Mutating a minibinder against a BrnT family toxin

The target was a BrnT family toxin from Pseudomonadota: MKIEYNQAKNQANIEERGLSFDDVVLLDWDTALIAQDMRSHDEQRFIALASLGGRLHVACYTWRGEVRRVISFRKANKREVAIYEKAINE

The starting minibinder was: RKRRRFKLEQILVDPDGNATRYVVDGSEEKPTLLTEPEPVDLSDVDLSEYDQMDLPDDPSYKLYVRPIPIQ

The predicted pose of the binder on its target:
């Protein structure tokens, strides 16, 4: 899996959340739930709910060719966990 | 290791309150729309059936998501 990102955004995320965008490649993509953010007509954004180290996380990204450009990466909140739990229980 | 198949019904609400409904295949890395996006009147929607997903950048938009059972 290939990723890219804005270096300053990644550094801020490390400082504020303790999470590096580099760790997006370590998500459990086989069980990921992927929503679509349709706010932009020019660039489709995707939002993945996926486990990392036993904790659900959220990665927002867009496709640049075959490379994922990571926009944000954080732990999932309670509402997002509920979405994921409903999906796997269906 | 096989990915689960499920559908997500999504409603995106813009800052003016205009709502758009669409269904995606939420188990694909490059998911496709399963329905054409269409306007919806939120007064016709029971939002308690949905959970809000936080969006980056602009908090004036809201994204509501509900998994749909697969046949």
């Amino acid at each position: 899996m290939k990723i890219e990102y804005n270096q300053a955004k990644n550094q801020a995320n490390i400082e504020e959340r303790g999470l590096s965008f580099d760790d997006v490649v370590l998500l459990d993509w086989d069980t990921a739930l992927i929503a679509q953010d349709m706010r932009s007509h020019d660039e489709q954004r995707f939002i993945a709910l996926a486990s990392l180290g036993g904790r659900l996380h959220v990665a927002c990204y867009t496709w640049r060719g075959e490379v994922r450009r990571v926009i944000s990466f954080r732990k999932a909140n309670k509402r997002e966990v509920a979405i994921y739990e409903k999906a796997i229980n269906e | 290791r096989k990915r689960r198949r499920f559908k997500l019904e999504q409603i995106l609400v813009d800052p003016d309150g205009n709502a758009t409904r669409y269904v995606v295949d939420g188990s694909e890395e490059k998911p496709t729309l399963l329905t054409e996006p269409e306007p919806v009147d939120l007064s016709d929607v029971d939002l308690s059936e949905y959970d809000q997903m936080d969006l980056p950048d602009d908090p004036s938009y809201k994204l509501y998501v509900r998994p749909i059972p697969i046949q």

All structures and binding outcomes described here were computed, and none was measured.

Following Leu8→Met + Ser27→Ala, the predicted complex was less stable than with the starting sequence, which remained the parent. Leu8, on the binder's first strand, had rested against target Leu33 and Ala35. Methionine only grazed that area, suggesting that the flexible chain fitted less snugly. The loop mutation at position 27 also removed a faint contact with target Ala32.

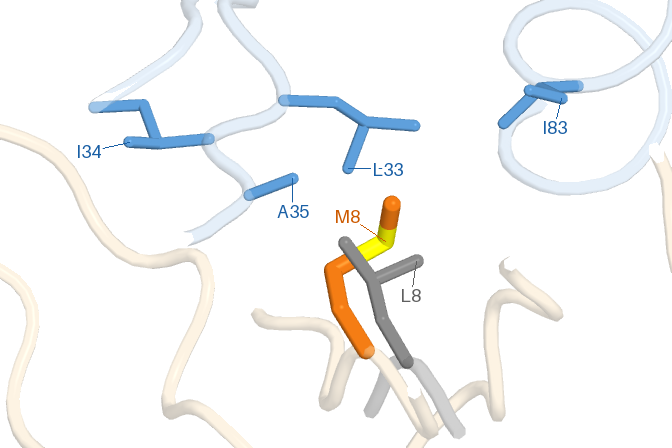
Leu8→Met beside target Leu33, Ile34, Ala35 and Ile83, with the old side chain gray, the new one orange and target residues blue. Only one of the repeated predictions is pictured each time, with dashes for its possible hydrogen bonds; the description keeps to bonds found in a majority of the models.

With Arg3→Leu + Asp54→Ser, modelled binding weakened. Loop residue Asp54 had formed a salt bridge with target Arg79 and hydrogen bonds with Arg74, Asn77 and Glu80. Serine managed only a hydrogen bond to Arg79. Leu3 kept contact with target Asp30 and added Thr31, apparently too little to compensate.

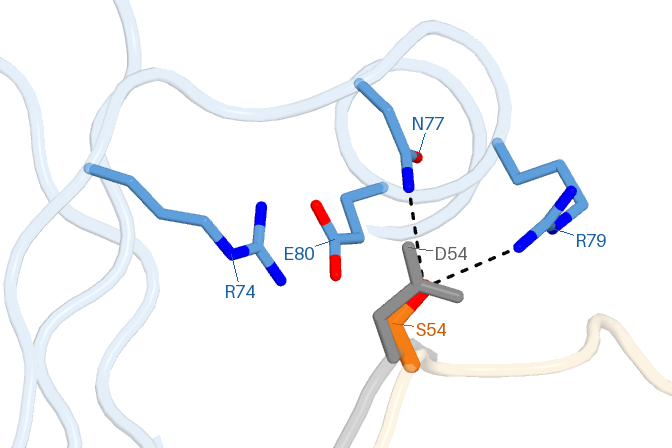
Asp54→Ser among target Arg74, Asn77, Arg79 and Glu80.

For the Leu8→Lys + Gln52→Glu variant, predicted affinity fell far below that of the parent sequence. The binder could not be placed reliably, so its new contacts were unknown. Putting a charge where leucine had met nonpolar target Leu33 and Ala35 was plausibly costly, although Gln52, whose backbone had bonded to target Arg79, changed too.

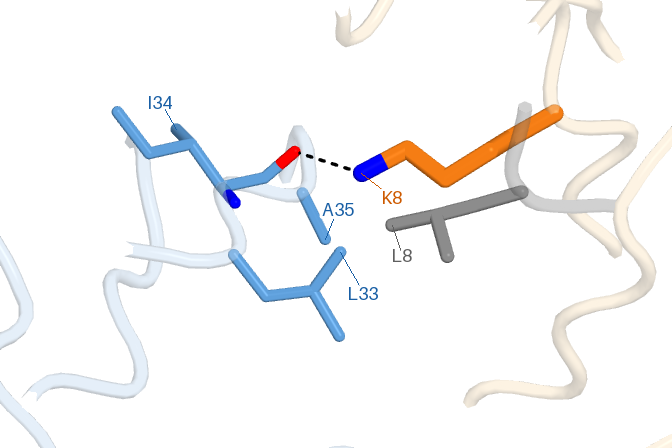
Leu8→Lys with target Leu33, Ile34 and Ala35.

Following Leu8→Tyr + Leu55→Glu, the modelled complex was much less stable. Tyr8 retained contact with target Leu33 but lost Ala35. Loop residue Leu55 had lain against target Asp37 and Arg39, which carry opposite charges. Glutamate formed a salt bridge with the arginine while sitting near the aspartate, so repulsion may have offset the attraction.

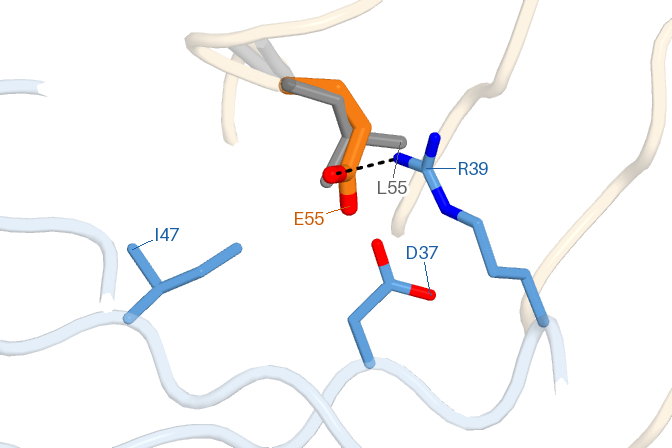
Leu55→Glu near target Asp37, Arg39 and Ile47.

With Val24→Met + Met53→His, predicted binding weakened greatly. Binder position 24 touched target Gln36 both before and after. Met53 had reached from its loop to target Ala35, Ile47, Leu49, Glu80 and Ile83, but histidine kept only Ile47, and the binder shifted on the target. A rigid, polar ring probably suited this mostly hydrophobic patch poorly.

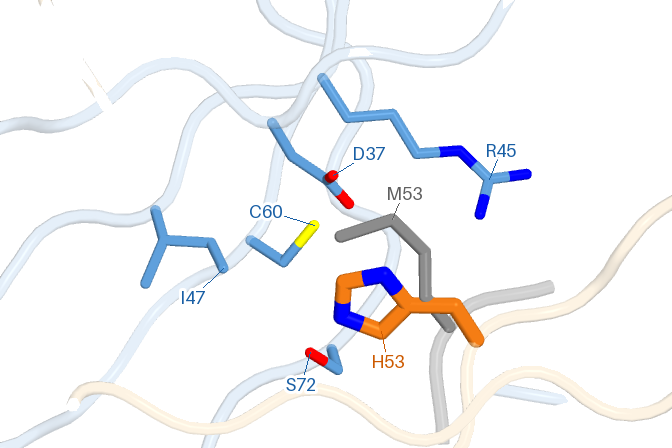
Met53→His near target Asp37, Arg45, Ile47, Cys60 and Ser72, with the old binder overlaid on the new pose.

For the Ser27→Glu + Pro37→His variant, computed affinity fell. Glu27 brushed target Ala32 much as serine had, while His37 made firmer contact with target Met38 than proline did. Binder Arg3 moved off target Asp30, but the contacts offered no clear explanation for the decline.

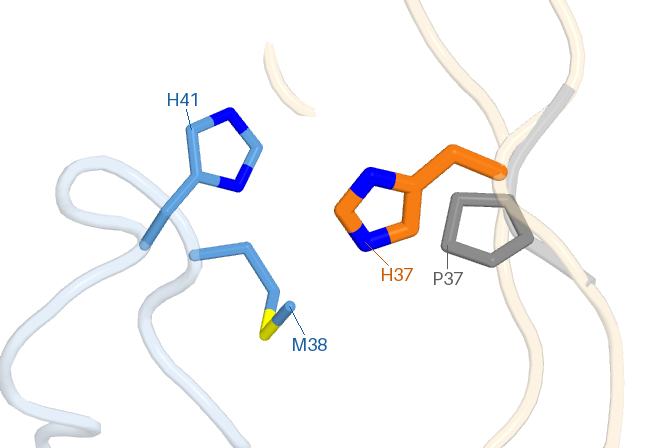
Pro37→His beside target Met38 and His41.

Following Glu28→Asp + Leu55→Lys, the predicted complex was far less stable. Lys55 mirrored the earlier glutamate, pairing with target Asp37 while approaching the like charge of Arg39. Neutral leucine may have suited this spot because either charge met an unfavorable neighbor. Asp28, replacing a residue that had skimmed target Ile34, made a backbone hydrogen bond to target Arg68 but lay near the negative Asp30.

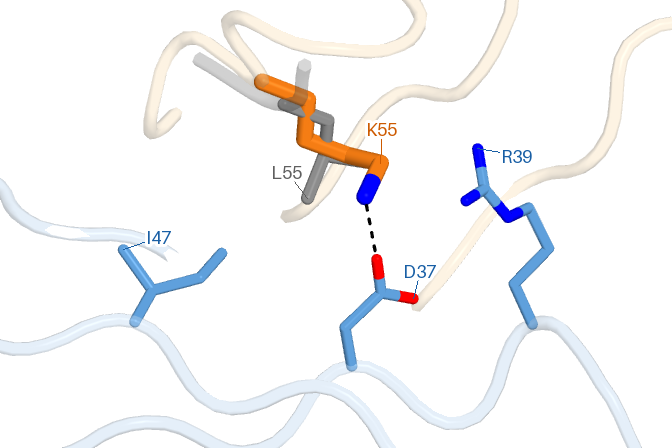
Leu55→Lys near target Asp37, Arg39 and Ile47.

With Gln10→Glu + Asp57→Pro, modelled binding weakened sharply. On the first strand, Glu10 preserved glutamine's contact with target Ala35 and its hydrogen bond to the Gln36 backbone. Pro57 gave up the salt bridge to target Arg45, and nearby binder Asp54 lost its backbone bond to target Arg74. Lost charge and a constrained loop were plausible causes, though neither mutation was tested alone.

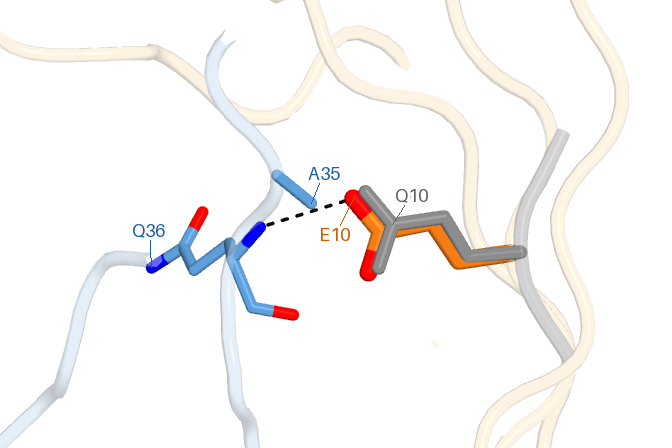
Gln10→Glu beside target Ala35 and Gln36.

For the Leu12→Ile + Leu55→Val variant, predicted affinity fell steeply. Both new side chains still touched target Arg39, but Ile12, on the first strand, lost target Met38, and Val55 lost target Asp37. Both branch closer to the backbone than leucine, and valine is shorter, so shape and reach seemed to matter even when hydrophobic character was preserved.

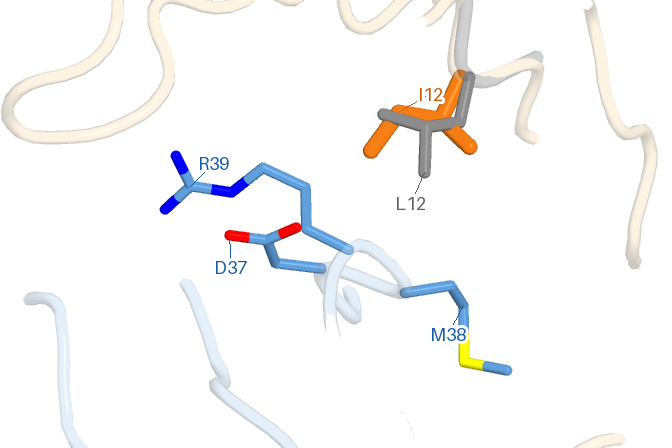
Leu12→Ile beside target Asp37, Met38 and Arg39.

Following Gly26→Gln + Gln52→Tyr, the computed complex was less stable. Loop residue Gly26 had bonded backbone to backbone with target Ile34; glutamine instead lay against that residue and offered it a side-chain hydrogen bond. Tyr52 leaned on target Arg79 without the former backbone bond. Binder Arg3, Arg4 and Val24 also lost interactions, leaving the cause uncertain.

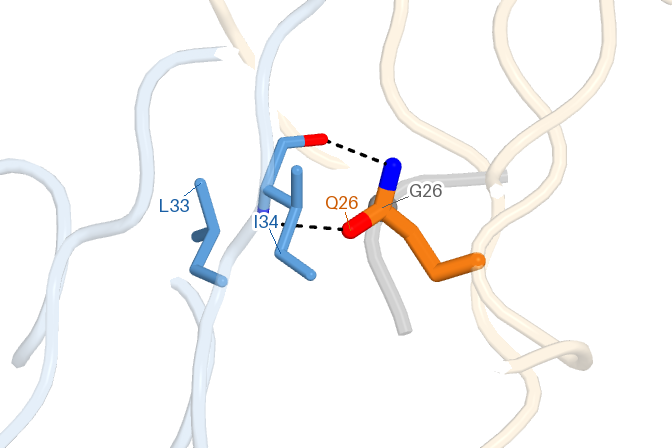
Gly26→Gln beside target Leu33 and Ile34.

With Tyr22→Met + Asp57→Ile, predicted binding weakened. On the second strand, Met22 stayed against target Met38 but lacked tyrosine's hydroxyl for bonding to the target's Gln36 backbone. Ile57 only grazed target Arg45, where aspartate had formed a salt bridge. Each mutation thus removed a polar interaction, and either loss could have mattered.

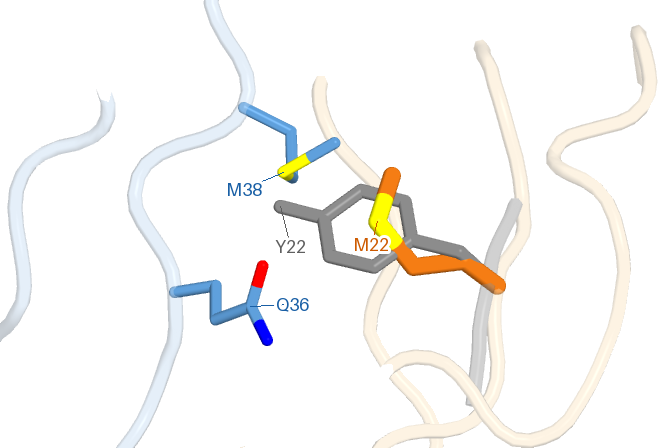
Tyr22→Met beside target Gln36 and Met38.

For the Phe6→Leu + Gly26→Arg variant, modelled affinity fell a long way. Phe6, in the binder's opening loop, had touched target Leu33, whereas leucine found no lasting partner. Arg26 exchanged glycine's bond to target Ile34 for one to the Ala32 backbone, and lay along target Leu33 and Ile34. The effects of removing the ring and adding arginine could not be separated.

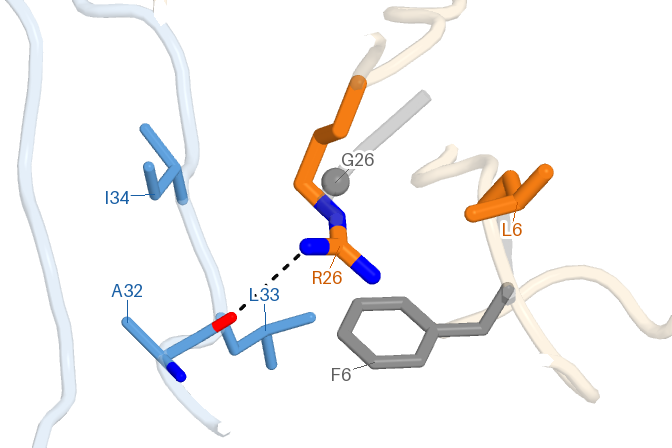
Gly26→Arg + Phe6→Leu around target Ala32, Leu33 and Ile34.

Following Pro31→Gly + Asp54→Asn, the predicted complex was about as stable as before, and the parent sequence was retained. Gly31 gave up most of proline's contact with target Ile34, Gln36 and Phe46. Asn54 lost the salt bridge to target Arg79 and the bond to Asn77, but kept its backbone bonds to Arg74 and Glu80. Serine had lost those as well, hinting that the loop's backbone placement mattered more than its charge here.

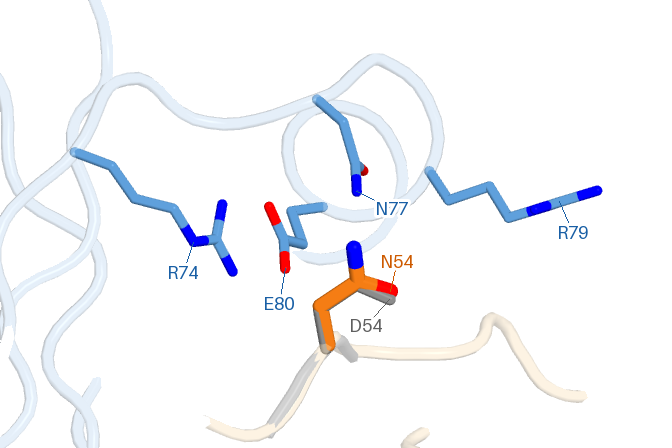
Asp54→Asn among target Arg74, Asn77, Arg79 and Glu80.

With Leu8→Trp + Asp51→Asn, computed binding weakened. Tryptophan kept leucine's partners and also reached target Ile34, Leu49 and Ile83. Loop residue Asn51 still touched Ile83 on the target helix but lacked aspartate's salt bridge to Lys86. That loss, or the strain of accommodating a bulky ring, may have outweighed the added contact.

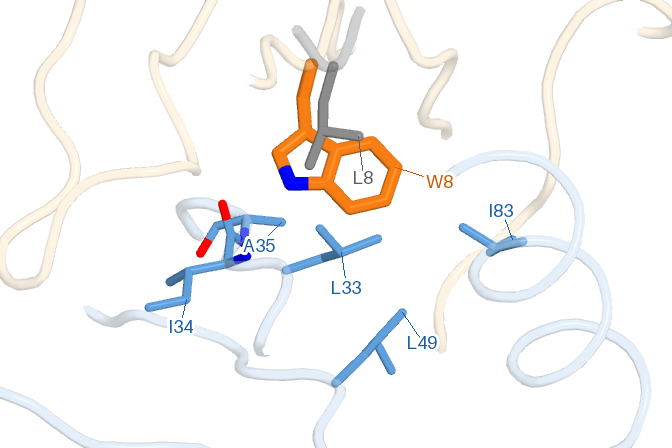
Leu8→Trp among target Leu33, Ile34, Ala35, Leu49 and Ile83.

For the Tyr22→Asn + Pro69→Glu variant, predicted affinity fell. Asn22 touched target Met38 and bonded to Gln36, though no longer to its backbone. Glu69, near the binder's tail, lost proline's faint contact with target Glu90. Both replacements of Tyr22 had given up the same backbone bond, suggesting that tyrosine's reach was useful.

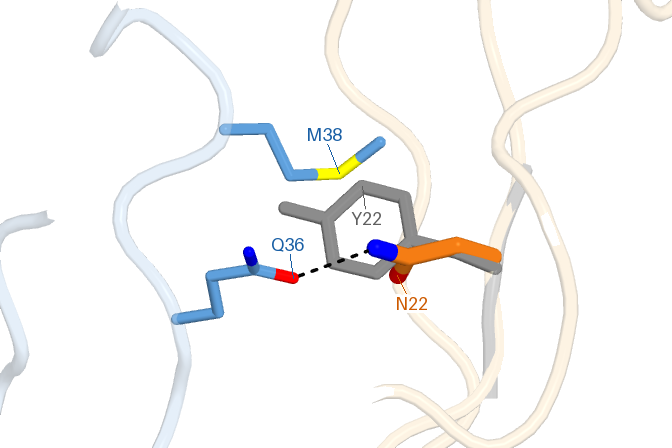
Tyr22→Asn beside target Gln36 and Met38.

Following Arg3→Met + Gly26→Lys, the modelled complex was more stable, and this design became the parent sequence. Lys26 lay against target Ile34 and bonded to the Ala32 backbone in place of glycine's bond to Ile34. Met3 loosened contact with target Asp30, while binder Arg4 gained a backbone bond to it. Binder Phe6 and Glu29 also settled against target Ala32 and Trp63, respectively. Since Arg26 had made similar contacts in a much poorer design, the gain may have depended on these surrounding adjustments.

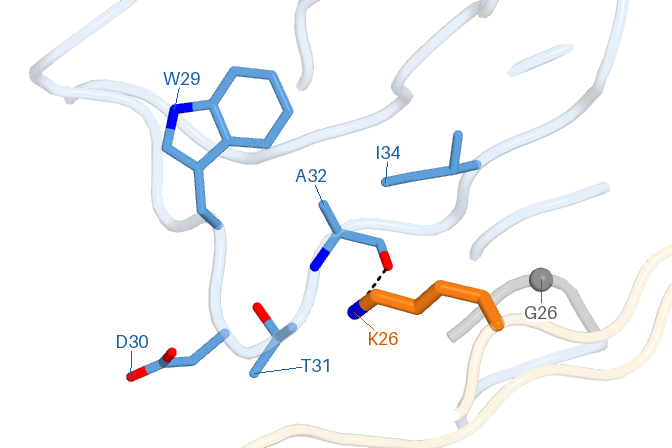
Gly26→Lys near target Trp29, Asp30, Thr31, Ala32 and Ile34.

With Arg4→Ala + Lys26→Phe, predicted binding improved, and both mutations joined Met3 in the parent sequence. Phe26 gave up lysine's hydrogen bond but covered target Leu33 and Ile34, natural partners for an aromatic ring. Ala4 lost arginine's interactions with target Asp30 and Ile88 and bonded backbone to backbone with Ala87. Binder Phe6 lost contacts, while Met3 gained target Thr31 and Leu33, and binder Arg1 reached target Ile88. Better hydrophobic coverage, from either or both mutations, was a plausible explanation.

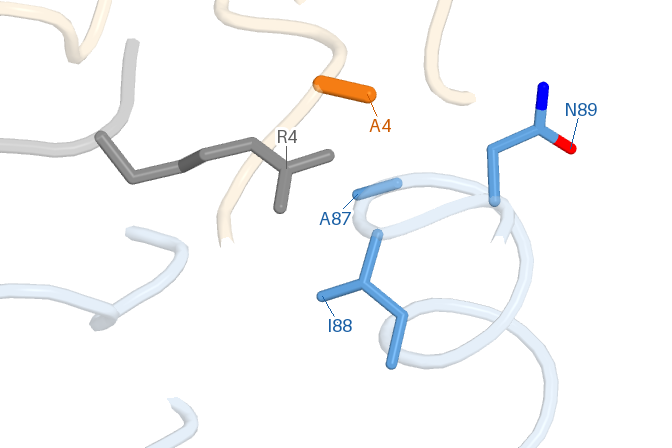
Arg4→Ala near target Ala87, Ile88 and Asn89, with the old binder overlaid on the new pose.

For the Leu33→Ser + Tyr61→Asp variant, computed affinity fell far below that of the new parent sequence. The binder's own Leu33 had rested against target Met38, a contact that small, polar serine did not maintain. Asp61 touched target Arg39 as tyrosine had, but formed no salt bridge despite its charge. Shrinking these loop side chains probably sacrificed useful packing, and binder Arg1 and Met3 also lost their hold on target Ile88.

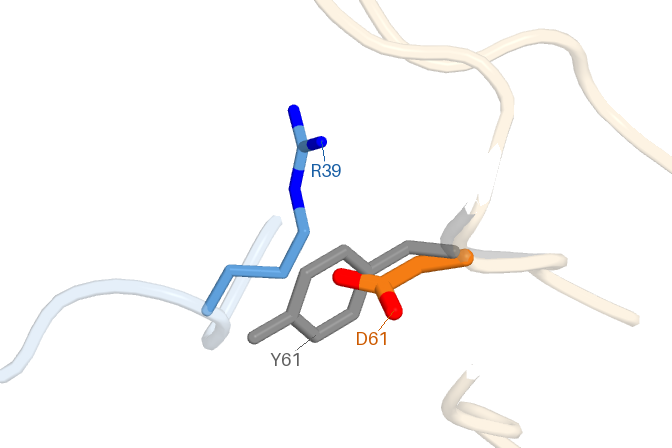
Tyr61→Asp beside target Arg39.

The best design carried Arg3→Met + Arg4→Ala + Gly26→Phe and was predicted to bind far better than the start, with a confidently modelled interface: RKMARFKLEQILVDPDGNATRYVVDFSEEKPTLLTEPEPVDLSDVDLSEYDQMDLPDDPSYKLYVRPIPIQ

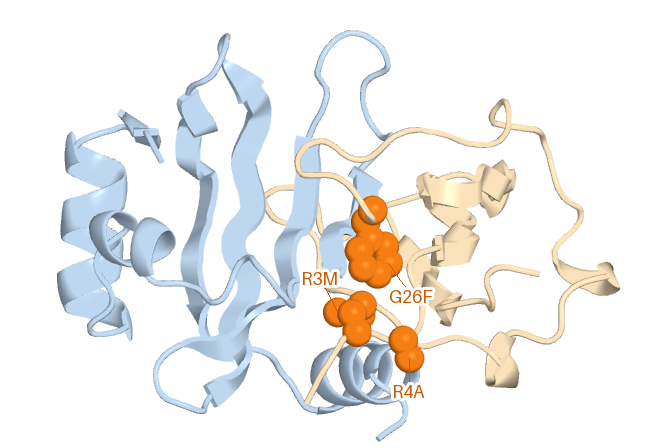
The final complex, with the target pale blue, the binder pale orange and side chains that differ from the start as orange spheres.

Overall, the predictions favored hydrophobic side chains shaped to fit the target's strands and neighboring helix. Binder Leu8 and Phe26 covered target Leu33 through Ala35, binder Met53 reached target Ile47, Leu49 and Ile83, and binder Met3 spanned target Leu33, Tyr84 and Ile88, beside a small Ala4 bonded to the helix backbone. Around target Asp37, Met38 and Arg39, they favored binder leucines at positions 12, 33 and 55 and tyrosines at 22 and 61. The polar interactions that appeared worth keeping were binder Asp51 with target Lys86, binder Asp57 with target Arg45, and the hydrogen bonds from the binder's Tyr22 hydroxyl and position 54 backbone.

The predictions disfavored replacing Leu8, putting either charge or a shorter side chain at binder position 55, placing histidine at 53, and removing the acids at 51 and 57. Because every design paired its mutations, these preferences remained inferences about individual positions, but added contacts alone were clearly no guarantee of stronger predicted binding.